The target was a putative endonuclease from bacteria: MTYWVYILASKPGGTLYIGVTNNLVRRVYEHREGLADGFTKRYGIKTLVYFEAHESIAVALQREKNIKHWSREWKIDLIVAGNPDWRDLYEEIVR

The starting binder was this nanobody, numbered sequentially along its chain: EVQLVESGGGLVQPGGSLTLSCAASGFLSRFLLVAWYRQAPGKKRELVAGVMKSGHTNYMDSVKGRFTISRDNAKNSVYLQMNSLRAEDTAVYYCAAMYLTPGGYLKEYWGQGTLVTVSS

Every structure and binding outcome here was computed, not measured.

Our first mutant had valine in place of Leu33, isoleucine in place of Met52 and arginine in place of Ser54. In the starting binder, our baseline, Leu33 in CDR1 and Met52 in CDR2 lay against the target's Trp70 and Trp74. Met52 also touched target Asp77, to which Ser54 hydrogen-bonded. For this mutant, predicted binding was worse. No reliable pose emerged, and the loss could not be assigned to any one change.

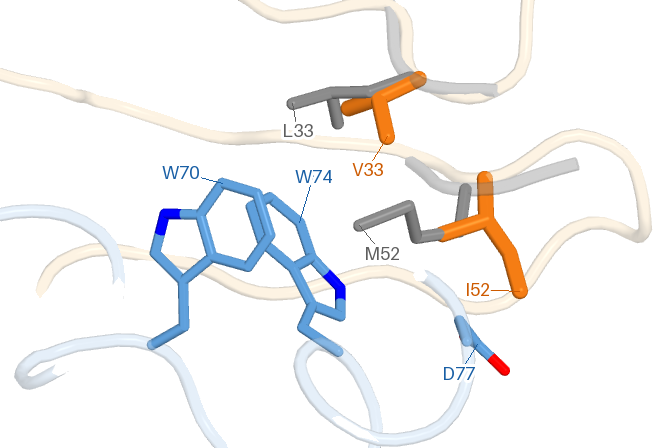
Isoleucine in place of Met52 and valine in place of Leu33, overlaid on the baseline pose, with old side chains gray, new ones orange, and target Trp70, Trp74 and Asp77 blue. The close-ups each come from a single predicted structure, whose polar contacts are dashed; the text counts only contacts that most of the models share.

Next came leucine in place of Met52, glycine in place of Ser54 and leucine in place of Tyr105. The first two positions shared target Asp77, while Tyr105, in CDR3, rested on target Ala53. The computed verdict was a loss. The binder's placement was uncertain; removing the serine hydroxyl may have contributed, but that change was not tested alone.

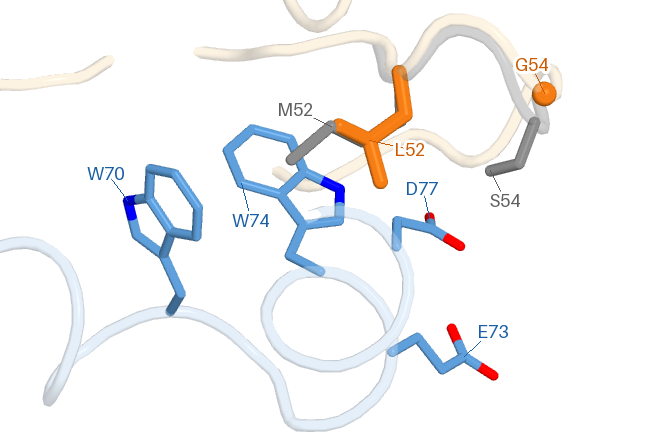
Leucine in place of Met52 and glycine in place of Ser54, overlaid on the baseline pose beside target Trp70, Glu73, Trp74 and Asp77.

Then we had glutamine in place of Asn58, a CDR2 residue that leaned on target Trp74. The binder bearing it was predicted to stick far better than the baseline. Gln58 kept that contact, added packing against target Trp70 and Ser71, and hydrogen-bonded to the Ser71 side chain and the backbone of target His69 and Ser71. The extra methylene probably brought the amide within reach of these partners. This mutant became the baseline.

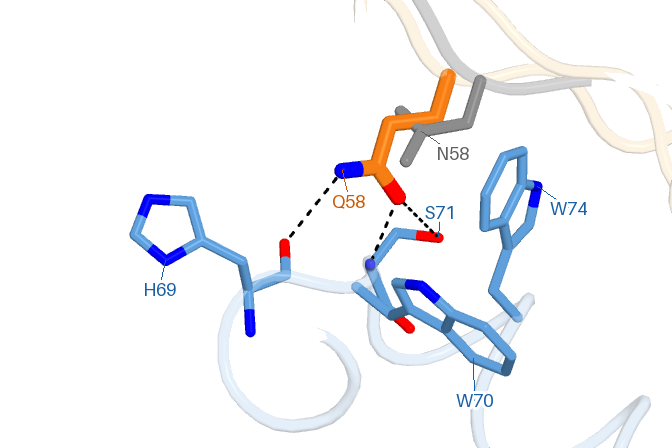
Glutamine in place of Asn58, with target His69, Trp70, Ser71 and Trp74.

Another mutant put glutamate in place of Met52, which nestled against target Trp70, Trp74 and Asp77. With this change, the binder fell far short of the baseline in the prediction. There was no dependable pose to inspect, but a carboxylate would likely be costly to bury between aromatic rings and next to another acid.

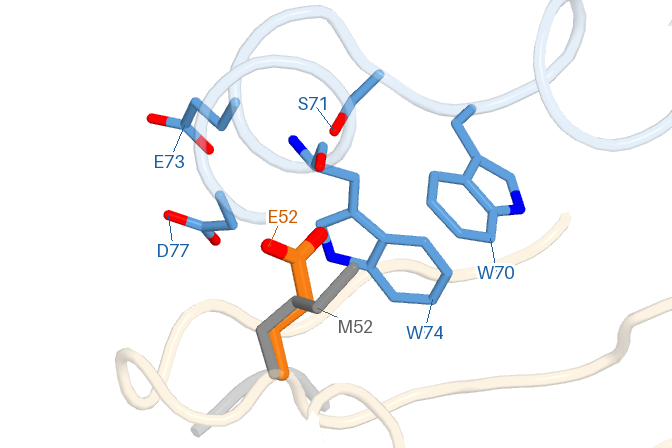
Glutamate in place of Met52, overlaid on the baseline pose near target Trp70, Trp74 and Asp77.

Over in CDR3 came tryptophan in place of Tyr105, the residue lying on target Ala53. For this mutant, the modelled interface was weaker. The larger ring touched target Ala53, His54 and Glu55, but binder Leu100 left target Ala81, and binder Leu106 traded target Leu78 for Glu52. Accommodating the ring may have shifted the loop unfavorably.

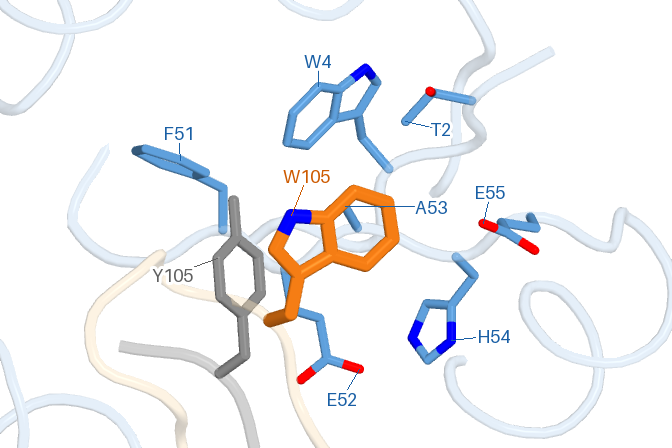
Tryptophan in place of Tyr105, with target Ala53, His54 and Glu55.

Next door, lysine went in place of Leu106, which had packed against target Arg63 and Leu78. The predicted verdict was neutral, and the baseline stayed. The lysine lay against target Glu52 and Arg63, and binder Leu100 picked up target Tyr50. Any benefit from the nearby acid was perhaps offset by repulsion from the arginine.

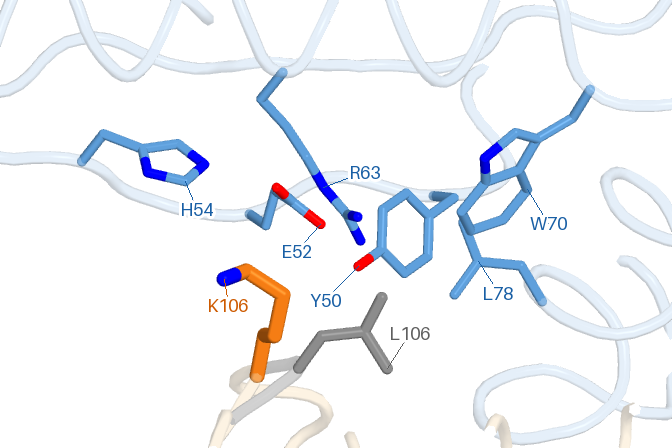
Lysine in place of Leu106, with target Glu52, Arg63 and Leu78.

What about tyrosine in place of Leu100, whose partner was target Ala81? That binder was expected to stick about as well as the baseline. The tyrosine settled against target Tyr50 instead, apparently exchanging one contact for another of similar worth. It was not carried forward.

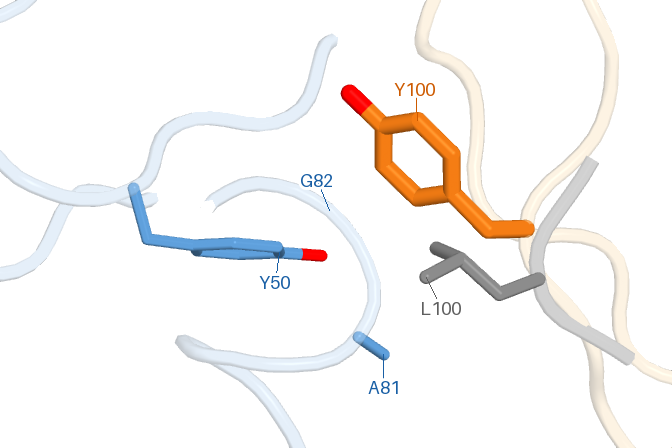
Tyrosine in place of Leu100, with target Tyr50, Ala81 and Gly82.

Back in CDR2, we had alanine in place of Val51, which only grazed target Trp74. With alanine there, the binder was predicted to underperform the baseline. Alanine grazed the same ring, so the contacts did not explain the result. Valine may have helped support the loop from within.

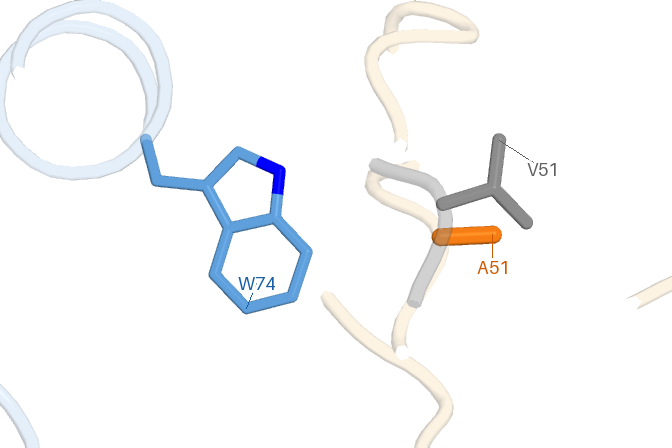
Alanine in place of Val51, with target Trp74.

The following mutant combined lysine in place of Leu100, alanine in place of Leu106 and aspartate in place of Glu108. On the target, Leu100 had met Ala81, Leu106 had met Arg63 and Leu78, and Glu108 had brushed Arg63. The calculation returned a loss. Lys100 hydrogen-bonded to the backbone of target Phe51, Ala106 touched target Glu52, and Asp108 still skimmed Arg63, which binder Met98 now packed against. Losing the leucines' packing may have outweighed these additions, though no single change could be blamed.

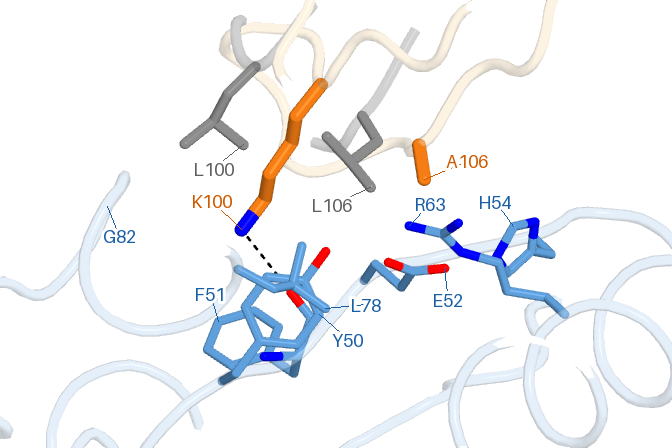
Alanine in place of Leu106 and lysine in place of Leu100, with target Phe51, Glu52, Arg63 and Leu78.

Then came phenylalanine in place of Leu32, aspartate in place of Leu33 and tyrosine in place of Thr57. Leu32 had sat on target Leu78 and Ala81, and Leu33 on target Trp70 and Trp74, while Thr57 scarcely reached Trp74. This binder was predicted to stick far worse than the baseline, and it could not be placed with confidence. A charge against the tryptophans was one plausible cause, and crowding by the new rings another.

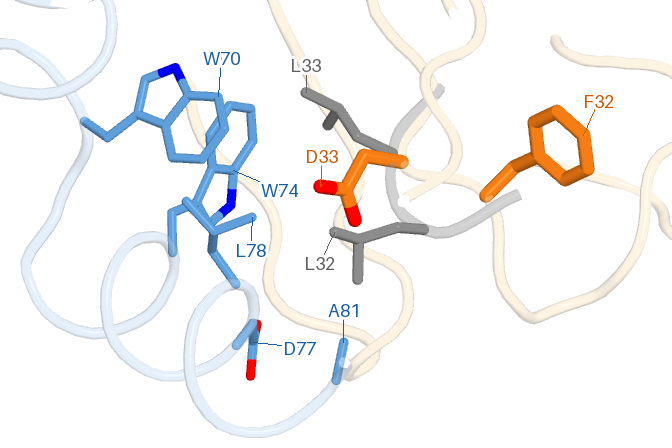
Aspartate in place of Leu33 and phenylalanine in place of Leu32, overlaid on the baseline pose near target Trp70, Trp74, Leu78 and Ala81.

The next change was arginine in place of Gln58, the residue that packed by the target's tryptophans and hydrogen-bonded to its His69 and Ser71. With arginine there, predicted binding dropped far below the baseline. No trustworthy pose was found. Presumably the longer, charged side chain, which cannot accept hydrogen bonds as an amide does, fitted this site poorly.

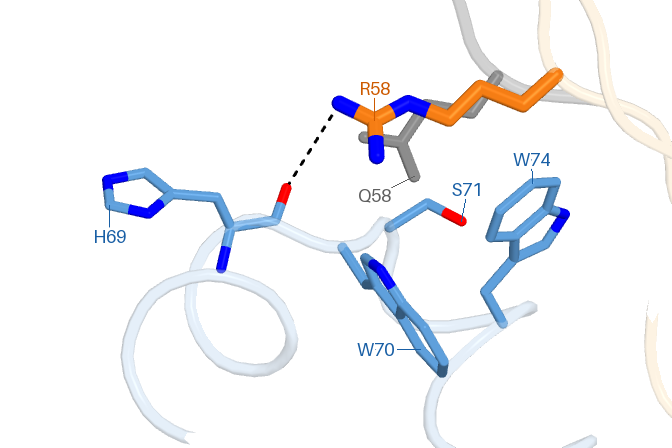
Arginine in place of Gln58, with target His69, Trp70, Ser71 and Trp74.

Valine in place of Leu33 then appeared on its own, at the position facing target Trp70 and Trp74. For this mutant, the interface was computed to bind worse. Valine still touched both rings, and binder Met98 gained packing on Trp70. The shorter side chain probably filled the space less snugly, even with the same partners.

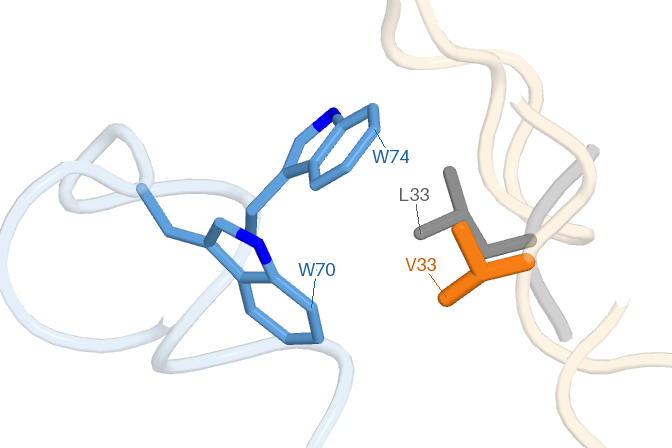
Valine in place of Leu33, with target Trp70 and Trp74.

Beside it came isoleucine in place of Leu32, which rested on target Leu78 and Ala81. Here the modelled interface was far weaker. Isoleucine kept both partners, but binder Leu100 lost Ala81 and binder Leu106 exchanged Leu78 for target Glu52, while binder Met98 gained target Arg63. Branching nearer the backbone may have disturbed the neighboring CDR3, although these shifts hardly explained so large a drop.

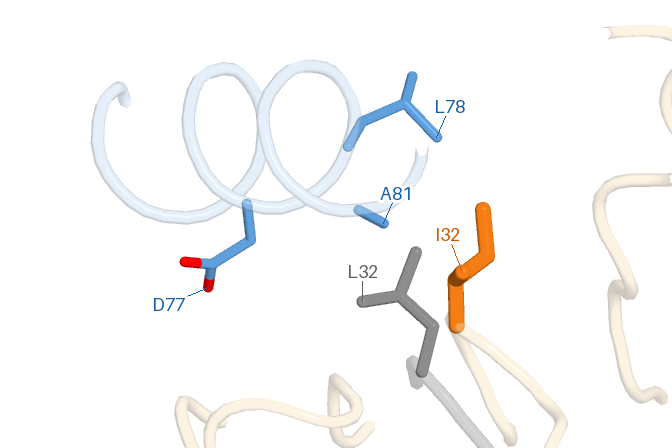
Isoleucine in place of Leu32, with target Asp77, Leu78 and Ala81.

Another mutant had serine in place of Met98, leucine in place of Tyr99 and valine in place of Leu100. Met98 had lightly touched target Arg63 and Trp70, Tyr99 had no lasting target partner, and Leu100 lay on target Ala81. The computed verdict was a gain. Ser98 and Leu99 made no consistent target contact, Val100 just brushed target Tyr50 and Leu78, and binder Leu106 lost Leu78. The contacts offered no explanation; perhaps smaller side chains let the loop settle more easily. All three changes entered the baseline together.

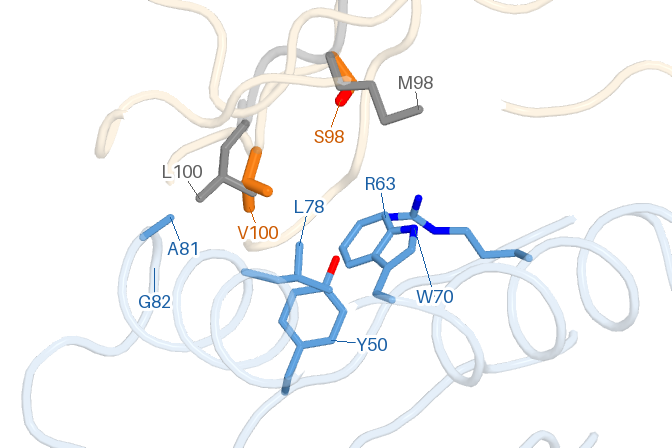
Valine in place of Leu100 and serine in place of Met98, with target Tyr50, Arg63, Trp70, Leu78 and Ala81.

On that background came tryptophan in place of Leu33, histidine in place of Ser54 and serine in place of Leu106. Leu33 had faced the target's tryptophans, Ser54 had bonded to target Asp77, and Leu106 by now lay against target Glu52 and Arg63. The binder bearing these changes was expected to hold on far worse than the baseline. Its pose was unresolved, so crowding at position 33 remained only one possible cause.

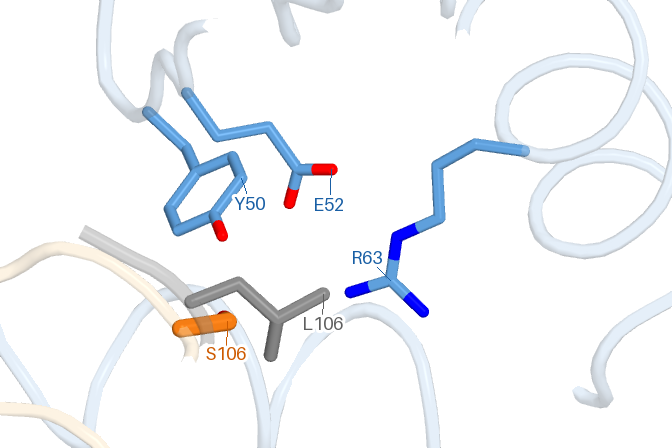
Serine in place of Leu106, overlaid on the baseline pose near target Tyr50, Glu52 and Arg63.

Then we had arginine in place of Gly104, which made only glancing contact with target Phe51 and Glu52. With this change, the binder was predicted to outperform the baseline. Arg104 packed against Phe51, formed a salt bridge with target Glu92, and made a backbone-to-backbone hydrogen bond with target Ala53. Its length and charge likely anchored the loop along the target's strand. This mutant became the baseline.

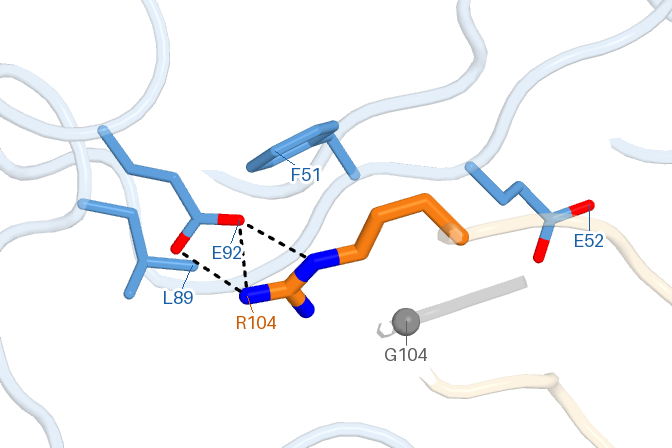
Arginine in place of Gly104, with target Phe51, Glu52, Leu89 and Glu92.

Next was tyrosine in place of Ser54, a hydrogen-bond partner of target Asp77. For this mutant, predicted binding was about the same. The ring lay against target Asp77 and Val80, and that packing plausibly made up for the missing hydrogen bond. The baseline kept serine.

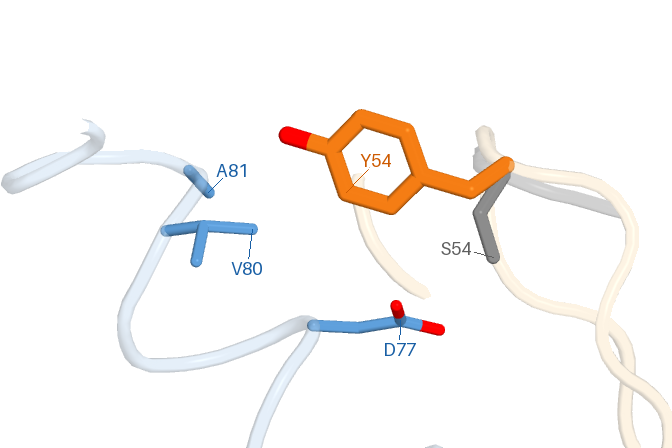
Tyrosine in place of Ser54, with target Asp77, Val80 and Ala81.

A further mutant joined leucine in place of Gly50, phenylalanine in place of Tyr105 and serine in place of Leu106. Gly50 had hardly touched target Trp74, Tyr105 sat on target Ala53, and Leu106 now met target His54 and Arg63. The predicted verdict was a large loss, with no convincing pose. Leucine may have crowded Trp74, or the CDR3 changes may have loosened that loop; the effects could not be separated.

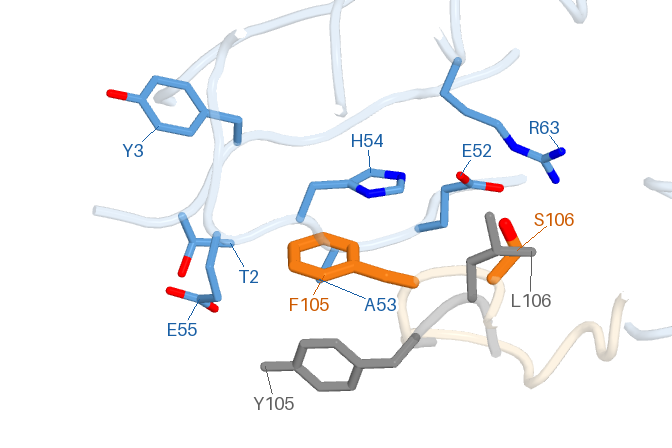
Serine in place of Leu106 and phenylalanine in place of Tyr105, overlaid on the baseline pose near target Ala53, His54 and Arg63.

Then came histidine in place of Gln58, which packed against target Trp70, Ser71 and Trp74 and hydrogen-bonded to the backbone and side chain of Ser71. This binder was predicted to stick less well than the baseline. Histidine retained only Trp74, and binder Leu33 lost its contact with Trp70. The stiffer ring probably could not put its polar atoms where glutamine had.

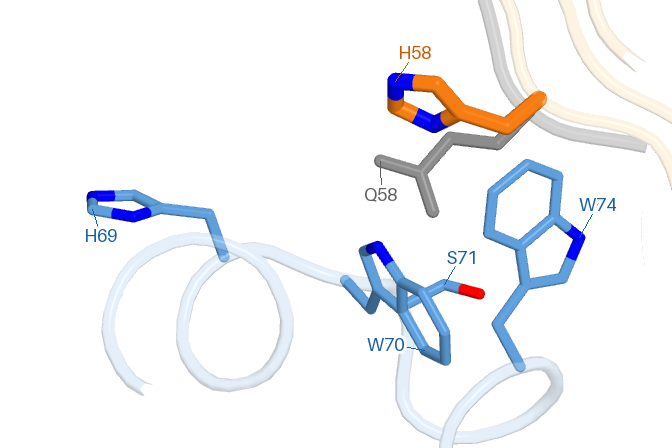
Histidine in place of Gln58, with target His69, Trp70, Ser71 and Trp74.

So the best design overall carried glutamine in place of Asn58, serine in place of Met98, leucine in place of Tyr99, valine in place of Leu100 and arginine in place of Gly104. It was predicted to bind far better than the start, with a confidently modelled interface.

Its sequence was: EVQLVESGGGLVQPGGSLTLSCAASGFLSRFLLVAWYRQAPGKKRELVAGVMKSGHTQYMDSVKGRFTISRDNAKNSVYLQMNSLRAEDTAVYYCAASLVTPGRYLKEYWGQGTLVTVSS

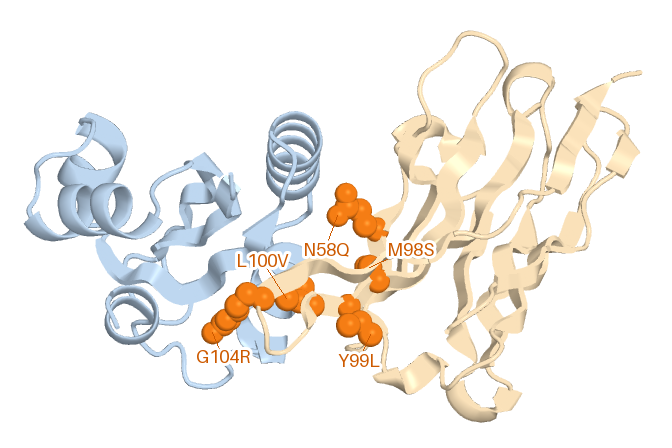
The whole final complex, with the target pale blue, the binder pale orange, and side chains that differ from the start as orange spheres.

What, then, did this target want? The predictions favored close, nonpolar packing around its Trp70 and Trp74, supplied by binder Leu33 and Met52, with framework Leu47 also on Trp74. Further along the target's helix, Leu78 and Ala81 were better served by leucine than isoleucine at binder position 32. At position 58, glutamine beat asparagine, histidine and arginine, apparently because its neutral amide could reach target Ser71. Binder His56 and Ser54 hydrogen-bonded to target Asp77, though His56 was never varied and position 54 also accepted tyrosine.

In CDR3, the predictions favored arginine at 104, reaching target Phe51 and Glu92, and tyrosine over tryptophan at 105. Smaller residues at 98 through 100 helped as a group, while tyrosine at 100 and lysine at 106 were each tolerated. The predictions argued against an acid at 52, beta-branched replacements for the CDR1 leucines, and trimming Val51 to alanine. Above all, they favored an exact fit in shape and reach around the target's tryptophans and the adjoining helix.